# A nanobody against an AAA family ATPase

The target is an AAA family ATPase from Gammaproteobacteria, possibly a single domain of the full protein. Its site is built from helices and loops that present a mixture of aromatic, aliphatic, polar and charged side chains.

Target sequence: MKRVLIIGNSGSGKSWLSSRLSSLLQVKEVNLDSVVWEPGGYNQKRSQESIDRELEKLSTESSWVVEGVFGALAEKLVSSADTLIFLDLDWPLCEQSLLSRGSESSKQLDHELAEENFRALLKWASEYGSRTSKSSREFHHHLYAGFKGTKLHFTTREEVNAYVVSATC

Starting nanobody (VHH): QVQLVESGGGVVQPGRSLRLSCAASGFPIGAEIMGWYRQAPGKQRELVAYIRMSKDKIRYADSVKGRFTISRDNSKNTMYLQMNSLKPEDTAVYYCARILLGFGFRIYWGQGTQVTVSS

In silico complex, binder last:
Amino acid sequence: MKRVLIIGNSGSGKSWLSSRLSSLLQVKEVNLDSVVWEPGGYNQKRSQESIDRELEKLSTESSWVVEGVFGALAEKLVSSADTLIFLDLDWPLCEQSLLSRGSESSKQLDHELAEENFRALLKWASEYGSRTSKSSREFHHHLYAGFKGTKLHFTTREEVNAYVVSATC
Amino acid sequence: QVQLVESGGGVVQPGRSLRLSCAASGFPIGAEIMGWYRQAPGKQRELVAYIRMSKDKIRYADSVKGRFTISRDNSKNTMYLQMNSLKPEDTAVYYCARILLGFGFRIYWGQGTQVTVSS
């Protein structure tokens, strides 16, 4: 297990699992959000050409853990992955996780804008199961079903926790 | 294509005023959340003020309330920042910004204009 792709809804625990596997495997961790945005934390969107270059670079690297909800970007990496993990938790579990973390503190947004953006995130994440875009449950399941390498499908937090425990032993 | 061009920066003495302008193209500013940010040397970029929607809902950082005034002229597609009673701590590069909320916020930045307040 050297090139791991993790997909699932916002609030499904992708970042938590990615961090654990990155440490365990001693490989770099990449969030697909960071491929879309310029470095430096100012949320400047990269050009499509720059995004494509980053994805092509990752596809040629020998080891990584990549996670994200963006199925269009994940689709471009899936042929380079040796392992695909689908965190397919039901919306109430994802919602609980998002609500317990709340809006992110950011010097880029004041409290009112941060709260408004968080409510937009909640609404968008709640539509994961009904959307038809490539950032949907349907498309993530399509990627999972067609994947030929090692694949793992988790629907509960207990399954994810058990997997991490077994990997550390 | 979105373009934001700042102007009006300079070197001034404490207590003086400057007016910054941001000329926008590629979108109408009247329907957007528009803001001014600043970045002092060695600091992270921070929100100074923003203006949103046709009703001009306006917010200011506490450090500039009562001294700075944000405004816009939709007919010129231009946003302004009037900066009065300038202090040395206002020294920074000032950025015009278009703020897009939604799934993950996005900010489109101008190139910045330097404001230096020193005696």

All structures and binding effects described here are computed, not measured. Residues are numbered sequentially along each chain, not by an antibody scheme. Each mutant is made from and compared with the reference, meaning the best design so far, which is initially the starting nanobody.

## CDR3 and the target's asparagines

The mutant G102D is predicted to bind more weakly than the reference. The backbone of G102, in the binder's CDR3 loop, hydrogen-bonds to target N117. With aspartate there, the complex cannot be modelled reliably, so its contacts are unknown. A backbone this close to the target may leave little room for a side chain.

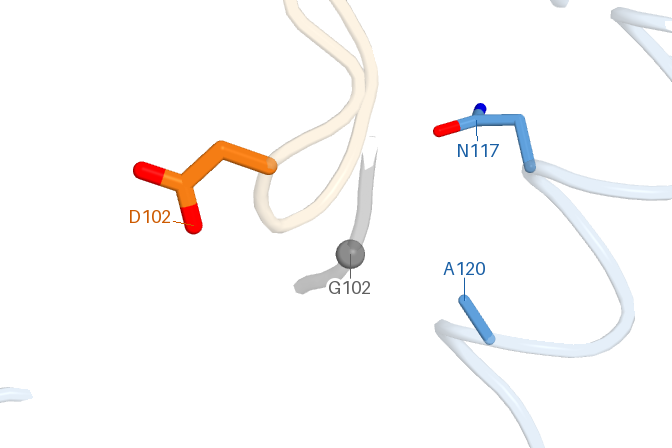
G102D near target N117 and A120, with the old side chain in gray, the new one in orange and target residues in blue. These views use one predicted model apiece and draw its polar contacts as dashes; only those that persist from model to model count as bonds in the text.

Combining G102T with F105Q also gives weaker predicted binding. In the reference, binder F105 lies against target N43, Q108, L109 and N117, and its backbone hydrogen-bonds to N43. The mutant has no dependable placement. Crowding at 102 or loss of the ring at 105 could be responsible, and the pair cannot separate them.

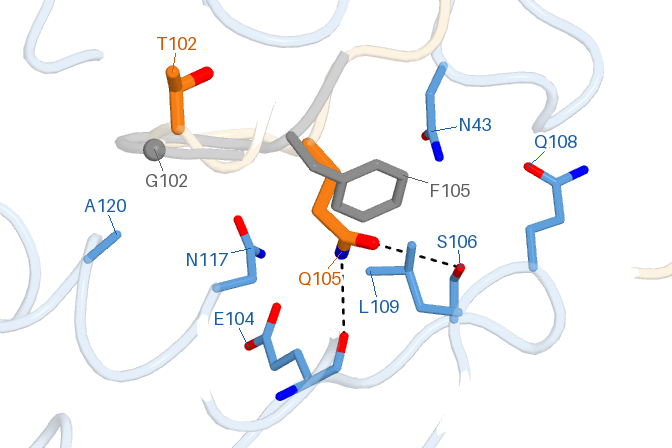
G102T and F105Q among target residues including N43, Q108, L109 and N117.

I107N is predicted to bind worse. Binder I107 makes a backbone-to-backbone hydrogen bond with target N43. Asparagine could in principle keep that bond, so this contact does not explain the loss, and the mutant's position on the target is uncertain. The starting design remains the reference.

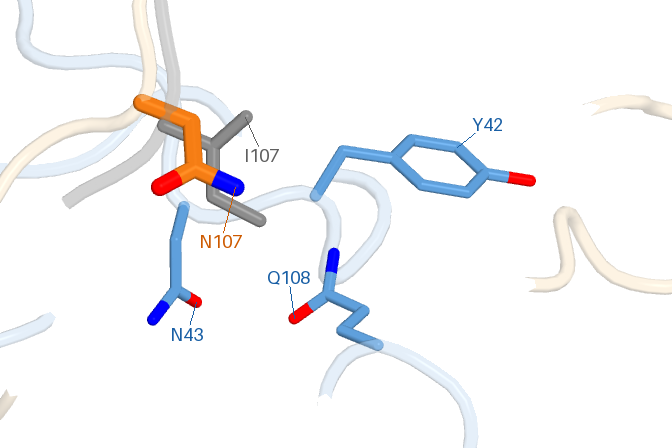
I107N laid onto the reference pose, beside target Y42, N43 and Q108.

## CDR2 and target E116

With R52H, the nanobody is predicted to bind more tightly. Binder R52 forms a salt bridge with target E116, whereas histidine hydrogen-bonds to the same glutamate and also rests against it. Elsewhere, binder F103 gains contact with target D33, and binder Q39 loses its hydrogen bond to target Y42. A compact, close-fitting ring may suit this spot better than a long, flexible charged chain. R52H is carried forward.

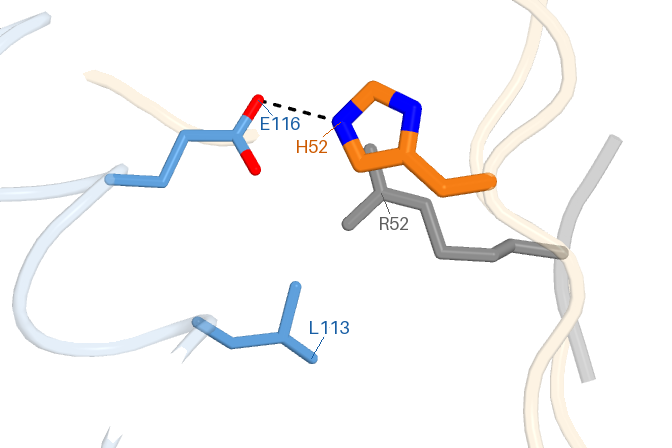
R52H beside target L113 and E116.

## The middle of CDR3 and the target's hydrophobic surface

F103Y and G104L together are predicted to bind far more tightly. Binder F103 touches target D33, V69, F70, L121 and W124, and the tyrosine keeps F70 and W124. Binder G104 only grazes target W37, while leucine settles against both W37 and F70. Binder Q39 regains its bond to target Y42, and binder F105 loses contact with target Q108.

Covering aromatic surface with leucine is a plausible source of the gain, although this mutant alone cannot assign the credit. Both edits enter the reference.

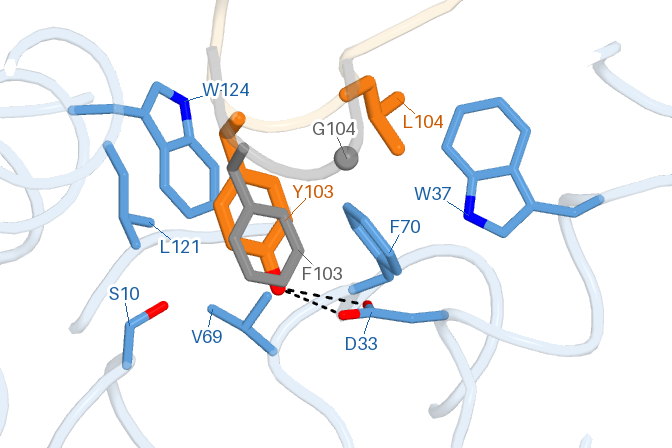
F103Y and G104L with target residues including W37, F70, L121 and W124.

L101Y is predicted to bind far worse than this new reference. Binder L101 sits against target E116 and N117, and the tyrosine version yields no trustworthy arrangement of the complex. Its longer, rigid side chain may not fit the space that leucine occupies.

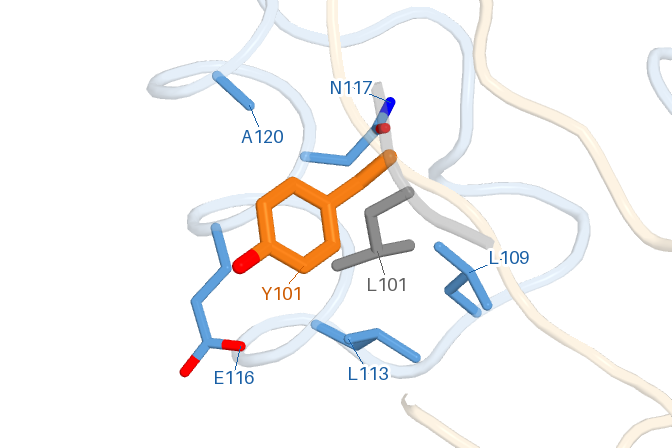
L101Y near target L109, L113, E116, N117 and A120.

Y103H leaves predicted binding about the same. Histidine retains the tyrosine's contacts with target F70 and W124 and adds a hydrogen bond to W124. A smaller ring seems sufficient, and the new bond may only repay the cost of taking a polar group out of water. The reference keeps Y103.

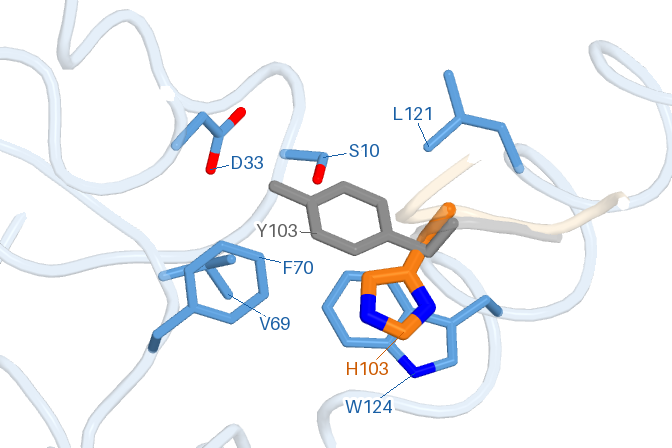
Y103H with target residues including F70, L121 and W124.

The mutant F105H is predicted to bind much more weakly. In the reference, binder F105 is surrounded by target N43, S106, L109 and N117. Histidine hydrogen-bonds to S106 but packs only against L109. Binder Y103 and L104 gain contact with target D33, while several binder-to-target interactions disappear: the Q39–Y42 hydrogen bond, Y50–D110 packing and a K55–E116 salt bridge. A polar bond apparently cannot replace the broad fit of the phenyl ring.

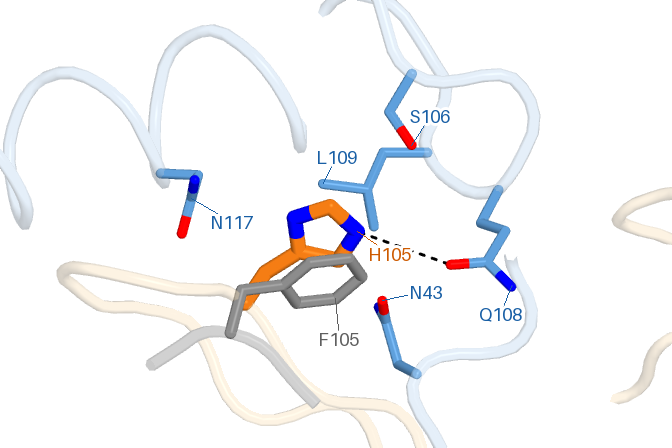
F105H among target N43, S106, Q108, L109 and N117.

For Y103V, predicted binding is far worse. Valine still touches target W124 but loses F70, whereas tyrosine and histidine reach both. This suggests that the position needs a flat ring able to span the two aromatic residues, which a short, branched side chain cannot do.

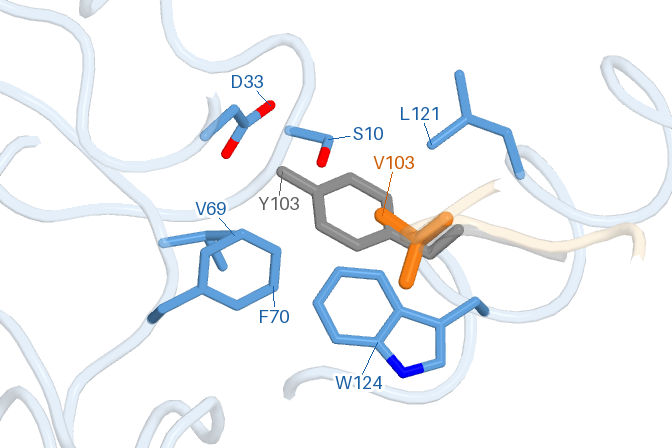
Y103V with target residues including F70, L121 and W124.

## Around target D110 and W37

Y50K paired with R106Y is predicted to bind far more weakly. In CDR2, binder Y50 lies on target D110 and L113, and lysine trades this packing for salt bridges to D110 and E112. Binder R106 touches target W37, and tyrosine extends that contact to V36 and K45.

Elsewhere, binder I99 picks up target L113, and binder Y103 and L104 pick up target D33. However, framework Y37 of the binder loses its hydrogen bond and packing with target Q108, and binder F105 leaves target L109. New salt bridges do not guarantee a better prediction, though neither edit can be blamed from this pair alone.

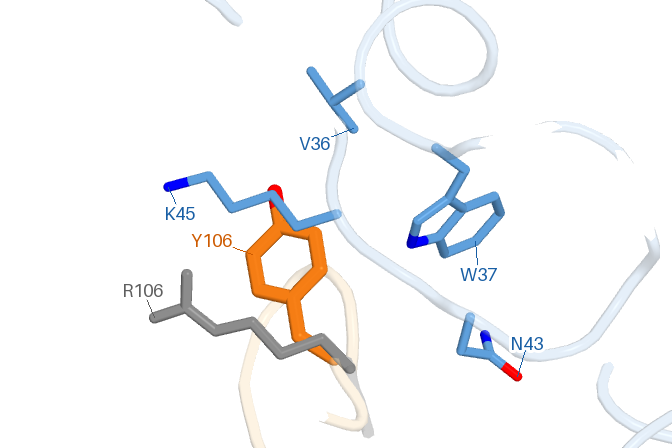
R106Y beside target V36, W37, N43 and K45.

Y50H with F105H is likewise predicted to bind much worse. The edits replace the binder rings that cover target D110 and L113 and target N43, S106, L109 and N117, respectively, and no reliable docking emerges. F105H is already very unfavorable alone, so this mutant says little about histidine at 50.

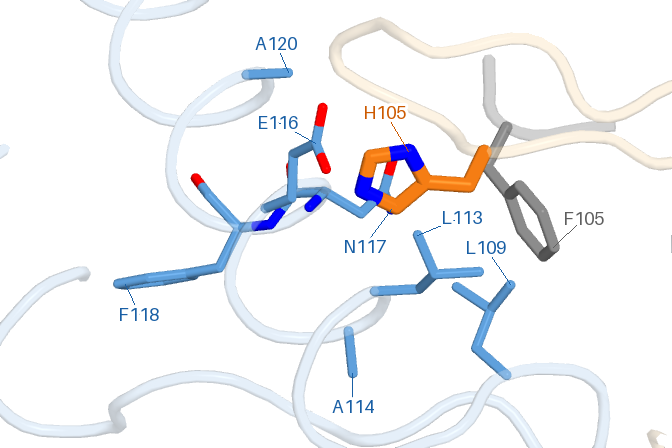
F105H laid onto the reference pose, with target residues including L109, L113, E116 and N117.

Y50M, made on its own, is predicted to bind far more weakly. The nanobody cannot be placed with confidence, so methionine's contacts are unknown. Tyrosine offers both a flat face and a hydroxyl beside target L113 and D110, and a flexible hydrophobic chain seems a poor substitute. The reference retains Y50.

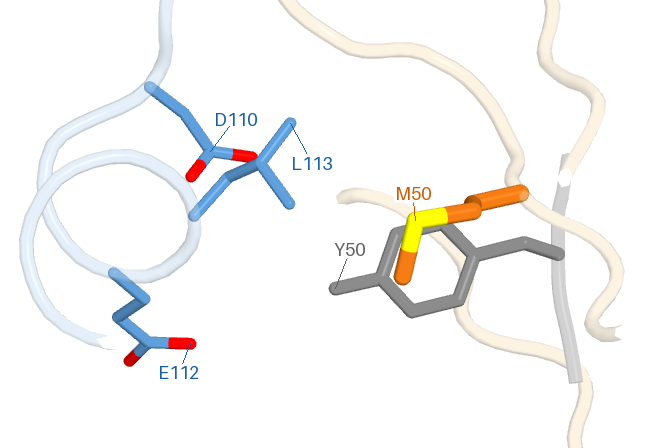
Y50M near target D110, E112 and L113.

R106F is predicted to bind much more tightly. Where arginine packs only against target W37, phenylalanine covers V36, W37 and K45. Binder L104 also gains target D33, and the backbone of binder F105 hydrogen-bonds to target W37. A neutral ring probably suits this nonpolar patch, and it removes a positive charge that lies close to target K45 in the starting design.

R106F joins the reference. Because tyrosine at 106 reaches the same residues, Y50K becomes the likelier cause of the earlier Y50K and R106Y result, although neither of those edits is tested alone.

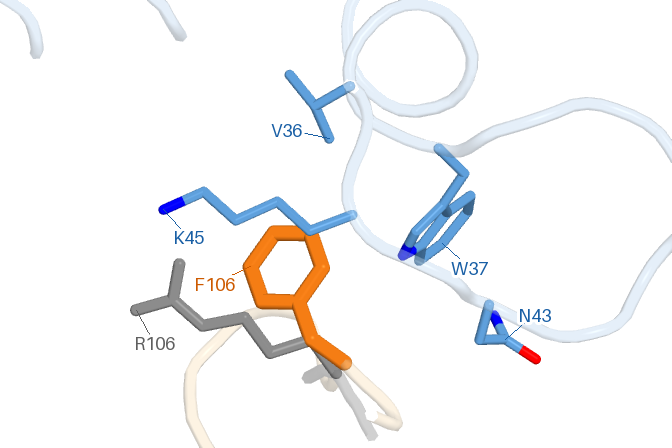
R106F beside target V36, W37, N43 and K45.

## CDR1 and the length of CDR3

G30S makes no appreciable difference to predicted binding. Neither glycine nor serine at this CDR1 position has a lasting contact with the target, which probably explains the indifference. The edit is not kept.

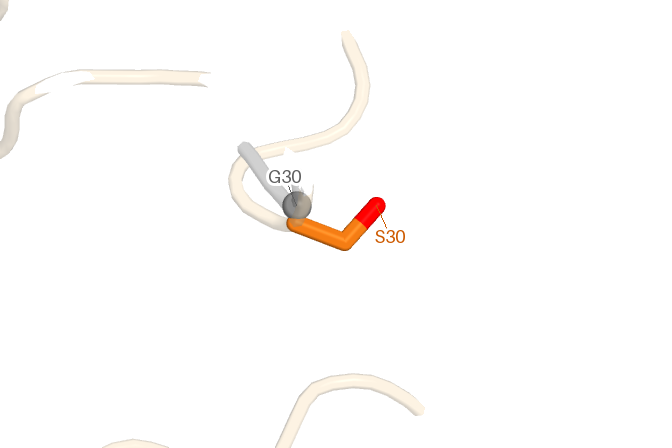
G30S, with no target residue near enough to be drawn.

With L104V, the nanobody is predicted to bind far worse. Leucine reaches target D33, W37 and F70, but valine touches N117 instead, and the binder shifts on the target. Both side chains are hydrophobic, so length and shape are the likely issue: valine is a carbon shorter and branches closer to the backbone.

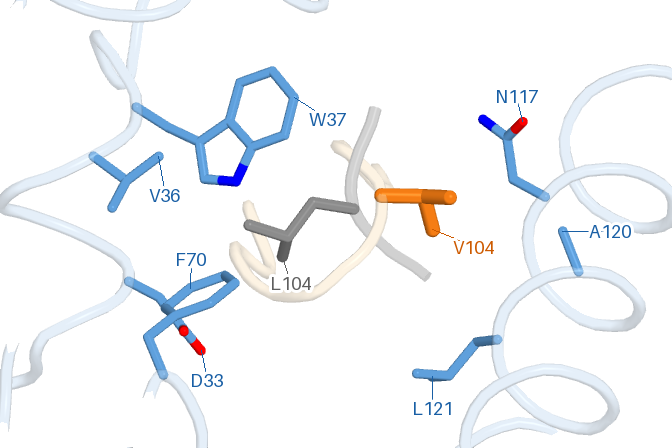
L104V with target residues including D33, W37, F70 and N117.

I107S is predicted to bind much more weakly. In the current reference, binder I107 rests against target Q108 as well as pairing its backbone with target N43. The serine mutant has no well-defined binding geometry. Taken with I107N, this suggests that a branched nonpolar side chain helps hold the backbone in position, in a way these polar replacements do not.

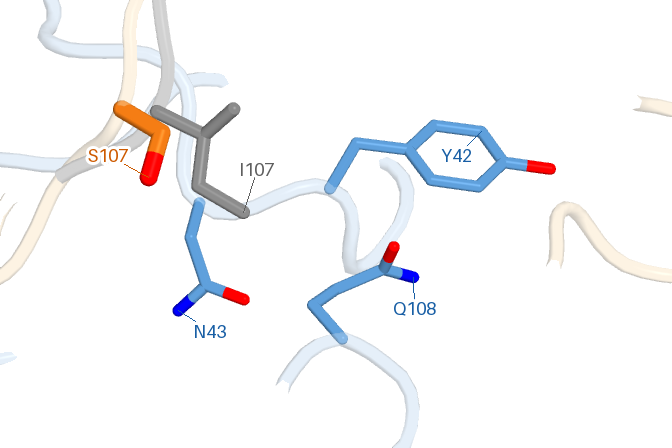
I107S laid onto the reference pose, beside target Y42, N43 and Q108.

Y103F, which restores the starting residue, is predicted to bind about as well as the reference. Both rings contact target F70, L121 and W124, so the hydroxyl appears dispensable. This points to G104L as the source of the gain from F103Y and G104L, with the caveat that R106F is now present too. Y103 stays.

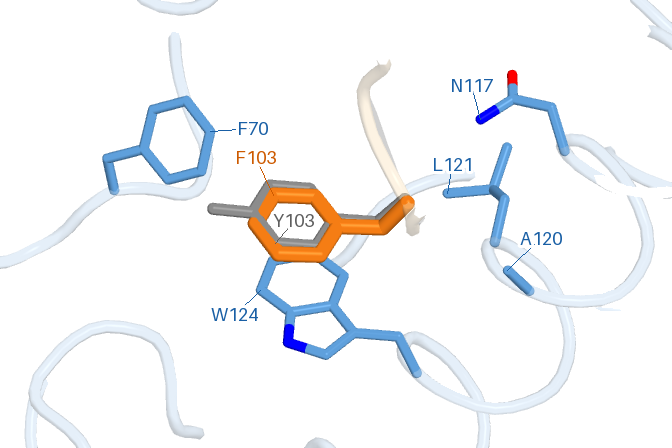
Y103F near target F70, N117, A120, L121 and W124.

## The whole interface

The best design carries R52H, F103Y, G104L and R106F. It is predicted to bind far more tightly than the starting nanobody, and its interface is modelled with confidence.

Final nanobody: QVQLVESGGGVVQPGRSLRLSCAASGFPIGAEIMGWYRQAPGKQRELVAYIHMSKDKIRYADSVKGRFTISRDNSKNTMYLQMNSLKPEDTAVYYCARILLGYLFFIYWGQGTQVTVSS

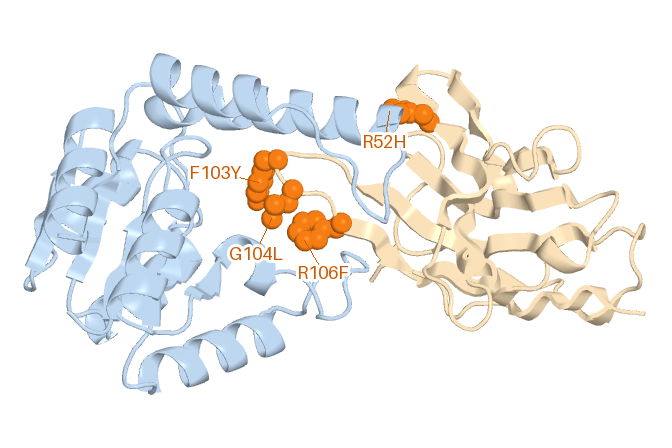
The final complex, with the target in pale blue, the binder in pale orange and the side chains that differ from the start as orange spheres.

The predictions favor a largely hydrophobic CDR3 with particular shapes. Binder position 103 takes a ring against target F70 and W124, with phenylalanine, tyrosine and histidine all serving. Leucine at 104 spans target W37 and F70, phenylalanine at 105 fits among target N43, L109 and N117, and phenylalanine at 106 covers target V36, W37 and K45. Around these, the binder does best keeping L101, along with G102 and I107, whose backbones hydrogen-bond to target N117 and N43 respectively.

In CDR2, the favored residues are tyrosine at 50, against target D110 and L113, and histidine at 52, against target E116. Binder framework residues Y37, Q39, R45 and W109 add contacts around target Q108 and Y42, though no mutant tests them.

The predictions argue against enlarging binder L101 to tyrosine, putting aspartate at 102, shortening 103 or 104 to valine, making 105 or 107 polar, or replacing Y50. Even beside the target's acidic residues, they tend to favor close, well-shaped packing over an extra salt bridge or hydrogen bond.